User: Here is the target, a DUF4154 domain-containing protein from an Acidobacteriota bacterium: MMTRSPEFRLPARVWTTVTATVLLISLFSLTRADEPLPNVAASLGLKIISLQKRFAVKPEGVTVFVLGDDNVAKAFLSYVNQSVGTMRVAKVVSGDELPAEKPDILFIGDKNRVQEAIKYTRANGVLSMARNEKFIAQGVTLTVYLTPSGTPSVSVNMSGALLEGVEVNPATLKVARVAR

And here is the starting minibinder, 93 residues long: DEREEFREDLEELLEWLLEVREEYERLLRRIDNEGEKREIRRARAELIDEYDDALRRVRDRESDDDDRREVLRRMFFILVQLEDNLRRFRRRA

Where do they meet?

Expert: The binder's third helix lays Phe76, Phe77 and Val80 against a largely nonpolar target patch around Leu44, Ile48, Pro152 and Val175. Nearby, binder acids pair with the target's Lys47, Lys174 and Arg177, binder Trp16 rests on Lys47, and binder Arg87 reaches the target's Ser78, Tyr79 and Gln82. Every structure and binding outcome here is computed rather than measured.

User: Do R88Q and R91M give better affinity than the starting design has?

Expert: Yes, better predicted affinity. Binder Gln88 grazes the target's Asn39, as the arginine did. Met91 gives up a hydrogen bond to the backbone of target Ser78, only brushing Ser78 and Gln82, and the pose shifts. These contacts don't explain the gain. Both mutations enter the working design.

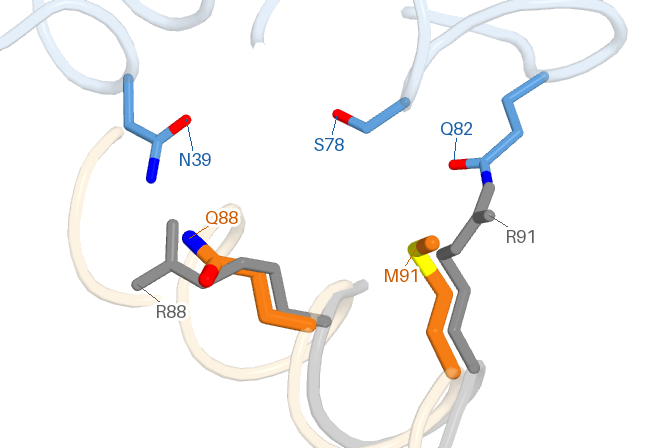
R88Q and R91M near target Asn39, Ser78 and Gln82, with old side chains gray, new ones orange and target residues blue. In every panel, a dashed line is a polar contact in that particular model; the text counts only contacts that most of the models share.

User: Is the F77Q, E83Q, R87K variant a downgrade from the working design?

Expert: Yes, a large predicted downgrade, with no reliable docking. Binder Phe77 was covering target Leu44 and Pro152 through Val154, Glu83 lay near Lys47, and Arg87 was hydrogen-bonding to Ser78. A polar residue on a greasy patch could hurt, as could lysine's more limited hydrogen bonding, but this round can't separate them.

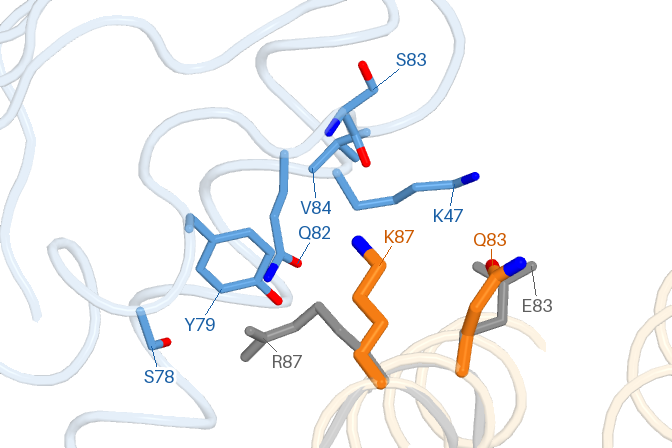
R87K and E83Q laid onto the earlier pose, near target Lys47, Ser78, Tyr79 and Gln82.

User: With E5A and R73Q, would the binder lose grip?

Expert: No, its modelled grip stays about the same. Binder Ala5 loses the salt bridge to target Lys174. Gln73 keeps contact with Val175 and removes a positive charge beside Arg177, but the pose shifts and binder Glu70 loses its bridge to that arginine. Less repulsion may offset the lost pairs. Neither mutation is kept.

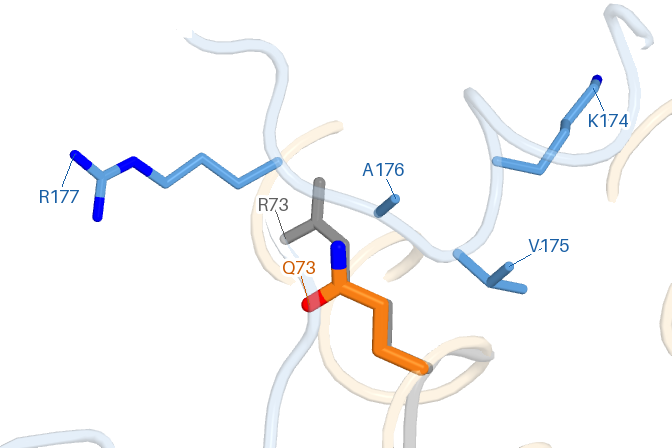
R73Q near target Lys174 through Arg177, with the old binder laid onto the new pose.

User: Pick the word for R87D's binding: stronger or weaker?

Expert: Much weaker in the prediction, which finds no dependable pose. Binder Arg87 was lying against target Tyr79 and Gln82 and hydrogen-bonding to Ser78, including its backbone. Aspartate is short, oppositely charged and unable to donate those bonds, which probably explains why one mutation costs so much.

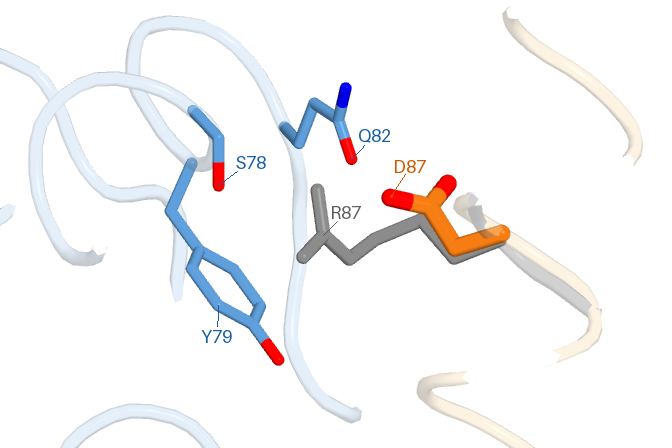
R87D laid onto the earlier pose, beside target Ser78, Tyr79 and Gln82.

User: What's the binding outcome of R73Q, F76L and Q81R?

Expert: A large predicted reduction, again without a trustworthy pose. Binder Phe76 was spanning target Leu44, Lys47, Ile48 and Val175, while Gln81 had no lasting contact. R73Q was tolerated alongside E5A, so suspicion falls on the smaller Leu76 or the newly charged Arg81.

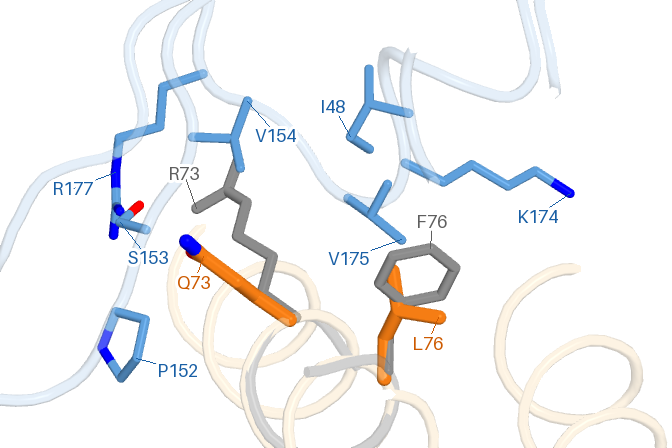
F76L and R73Q laid onto the earlier pose, near target Ile48, Pro152, Val175 and Arg177.

User: Does W16D give better affinity than the working design has?

Expert: No, poorer predicted affinity. Binder Trp16, on the first helix, was resting against target Lys47, and Asp16 makes no lasting contact. An acid near lysine sounds attractive, but the broad ring apparently offers packing that a short carboxylate can't replace.

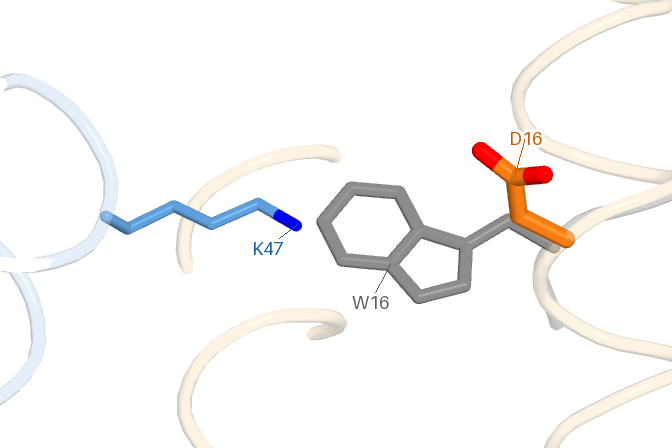
W16D beside target Lys47.

User: Should F77V be considered a downgrade?

Expert: No, a predicted upgrade. Binder Val77 keeps the contacts with target Leu44 and Pro152 and gives up Ser153 and Val154, while binder Arg87 gains a hydrogen bond to Tyr79. A compact nonpolar side chain may let the helix seat better. Val77 joins the working design.

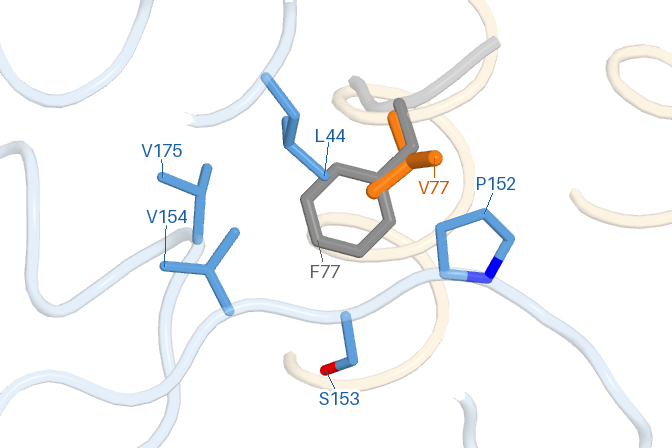
F77V among target Leu44, Pro152, Ser153 and Val154.

User: Would V77I with E83F loosen the grip?

Expert: Yes, the computed grip loosens greatly. Binder Ile77 still meets target Leu44 and Pro152, but Phe83 trades a salt bridge with Lys47 for a glancing touch on target Ser83. The pose shifts, binder Arg87 loses its hydrogen bonds to Tyr79 and Gln82, and binder Arg73 leaves Arg177. The lost bridge is a plausible cause, though isoleucine's extra bulk may contribute.

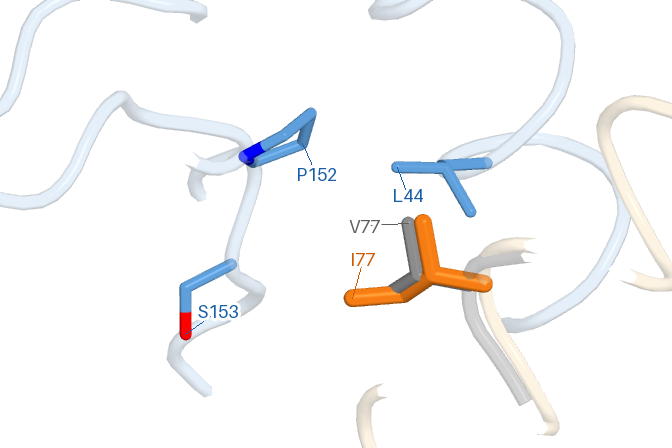
V77I beside target Leu44, Pro152 and Ser153.

User: D9M, L72K and E83Q: stronger or weaker?

Expert: Much weaker, as modelled. Binder Met9 and Gln83 can't keep the salt bridges to target Lys174 and Lys47, and Lys72 puts a positive charge near Lys174. Binder Glu5 also loses Lys174, and Arg87 its bond to Tyr79. Leaving both target lysines without their partners probably matters.

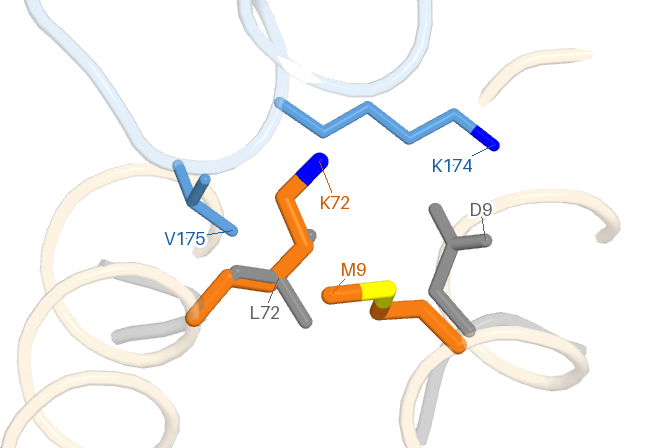
D9M and L72K near target Lys174 and Val175.

User: What's the outcome of V77A and Q81T?

Expert: A predicted reduction. Binder Ala77 only skims target Leu44 and Pro152, and Thr81 loses glutamine's light touch on Val40 and Pro152. The pose moves, and binder Arg87's bond to Tyr79 goes. Alanine may be too small for this spot, though Thr81 could share the blame.

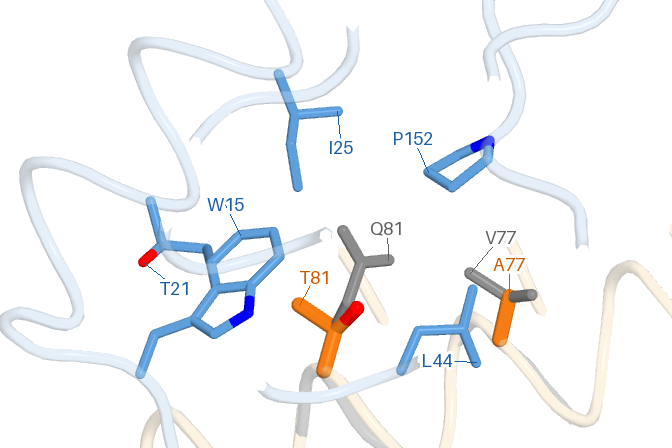
V77A and Q81T near target Thr21, Ile25, Leu44 and Pro152, with the old binder laid onto the new pose.

User: Do E5D, E70R and R87A improve affinity?

Expert: No, predicted affinity is far poorer, and no convincing complex forms. Binder Asp5 shortens an acid that paired with target Lys174, and Arg70 puts a like charge near Arg177. Ala87 removes the side chain bonding to Ser78, Tyr79 and Gln82. Given R87D, that loss is the leading suspect.

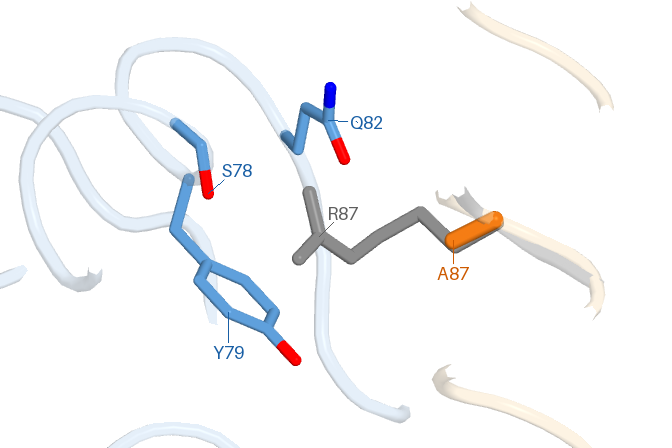
R87A laid onto the earlier pose, beside target Ser78, Tyr79 and Gln82.

User: Is the E5G, R73T, F76M variant a downgrade?

Expert: Yes, a steep predicted downgrade. Binder Gly5 loses target Lys174, and Met76 keeps Ile48 and Val175 but lets go of Leu44 and Lys47. The binder's Glu83 bridge to Lys47 and Arg87 bond to Tyr79 vanish too. A new hydrogen bond from binder Thr73 to Val175's backbone and new contacts from binder Arg69 don't compensate. Since positions 5 and 73 tolerated other changes, the missing ring at 76 may matter most.

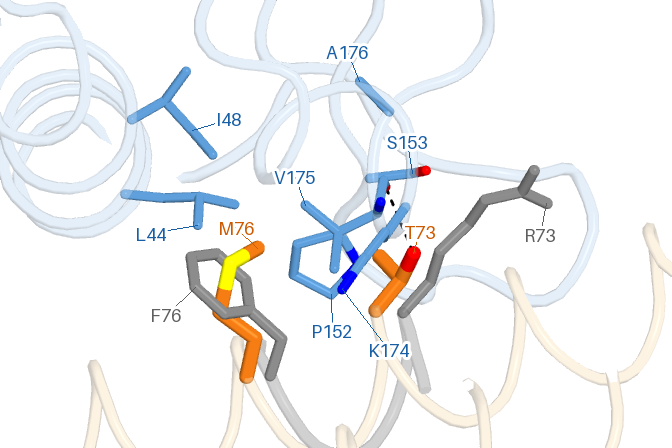
R73T and F76M near target Leu44, Ile48, Ser153 and Val175.

User: Would L13F, R74Q and A93L cost any grip?

Expert: No, the grip is expected to tighten. Binder Phe13 newly brushes target Val175, while positions 74 and 93 make no stable contact before or after. So little changes at the interface that the gain is unexplained. All three enter the working design.

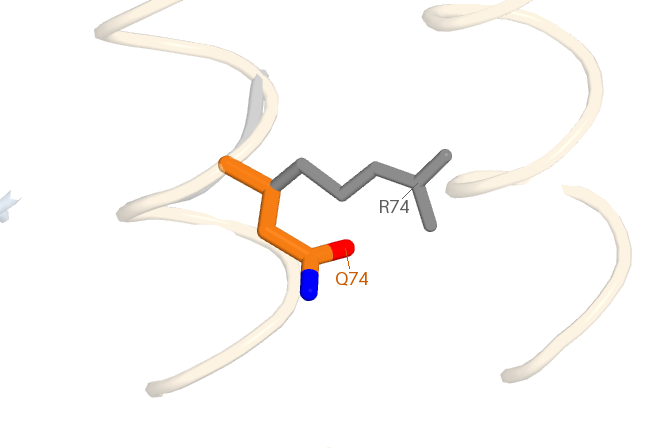
R74Q with the old binder laid onto the new pose and no target residue close enough to draw.

User: Stronger or weaker with E39V, F89A and R92A?

Expert: Neither; predicted binding is about equal. These binder positions, 39 on the second helix and the others late in the third, have no consistent target contact before or after, although the pose shifts. The working design stays unchanged.

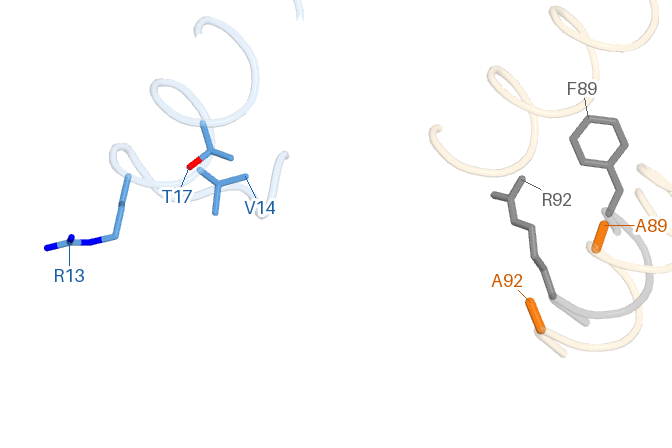
R92A and F89A near target Arg13, Val14 and Thr17.

User: What's the binding outcome of R92A alone?

Expert: A predicted improvement. Binder Ala92 settles against target Pro11, where the arginine had no partner. The pose shifts and the target's N-terminal stretch engages: binder Asn33 hydrogen-bonds to the backbone of Glu7, and binder Glu36 contacts Phe8 and bonds to the backbone of Arg9. Removing a long positive side chain may make room for this stretch. The previous round suggests the benefit needs binder Glu39, Phe89 or both. Ala92 is kept.

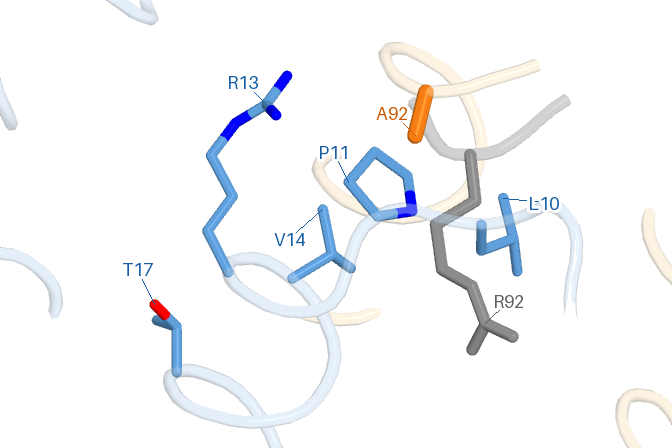
R92A near target Leu10, Pro11, Arg13 and Val14.

User: Do F13M, N33Q and L93R give better affinity?

Expert: No, far poorer computed affinity. Binder Met13 sits more closely against target Lys174 and Val175, but Gln33 loses the bond to Glu7 and Arg93 loses leucine's contact with Leu10. As the pose shifts, binder Glu5 and Asp9 leave Lys174, and Trp16 leaves Lys47. New links from binder Glu12 to Lys174 and Arg73 to Ala176 don't make up for it. No single mutation can be blamed.

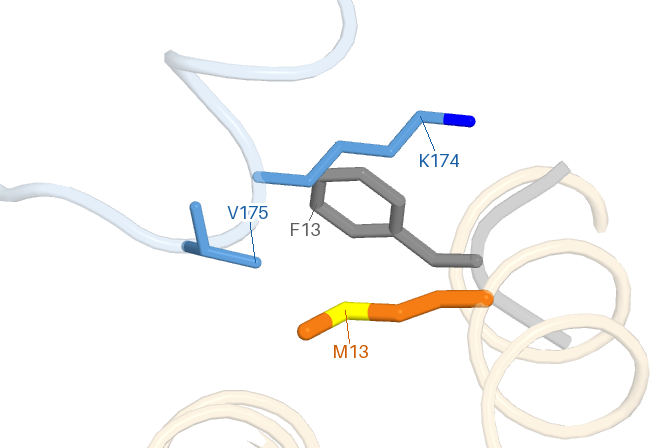
F13M beside target Lys174 and Val175.

User: Which design comes out best overall?

Expert: The one carrying L13F, R74Q, F77V, R88Q, R91M, R92A and A93L, predicted to bind far better than the start, with a confidently modelled interface: DEREEFREDLEEFLEWLLEVREEYERLLRRIDNEGEKREIRRARAELIDEYDDALRRVRDRESDDDDRREVLRQMFVILVQLEDNLRQFRMAL

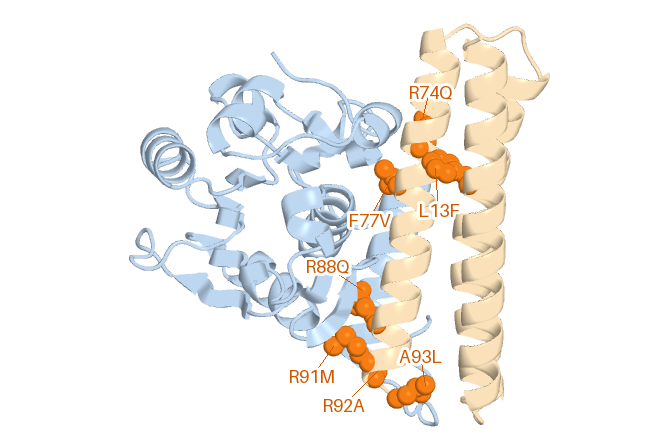
The whole final complex, with the target pale blue, the binder pale orange and side chains that differ from the start as orange spheres.

User: So what does this target want from a binder?

Expert: The predictions favor a nonpolar center on the third helix: Phe76, Val80 and a compact Val77 against the target surface around Leu44. They favor Arg87 donating hydrogen bonds around target Ser78, Tyr79 and Gln82, and Trp16 against target Lys47. Acids suit the target's basic rim, with binder Glu83 facing Lys47, Glu5 and Asp9 facing Lys174, and Glu70 facing Arg177, though not every pair seems essential.

They also favor a small residue at binder position 92. With Ala92, the target's N-terminal loop and helix lie along binder Asn33, Phe89, Leu93 and the second helix, including Glu36 and Glu39.

The clearest things to avoid are aspartates at binder positions 87 and 16. Replacing Phe76 or Glu83, or putting glutamine or alanine at 77, also looks unfavorable, but that evidence comes only from combined mutations.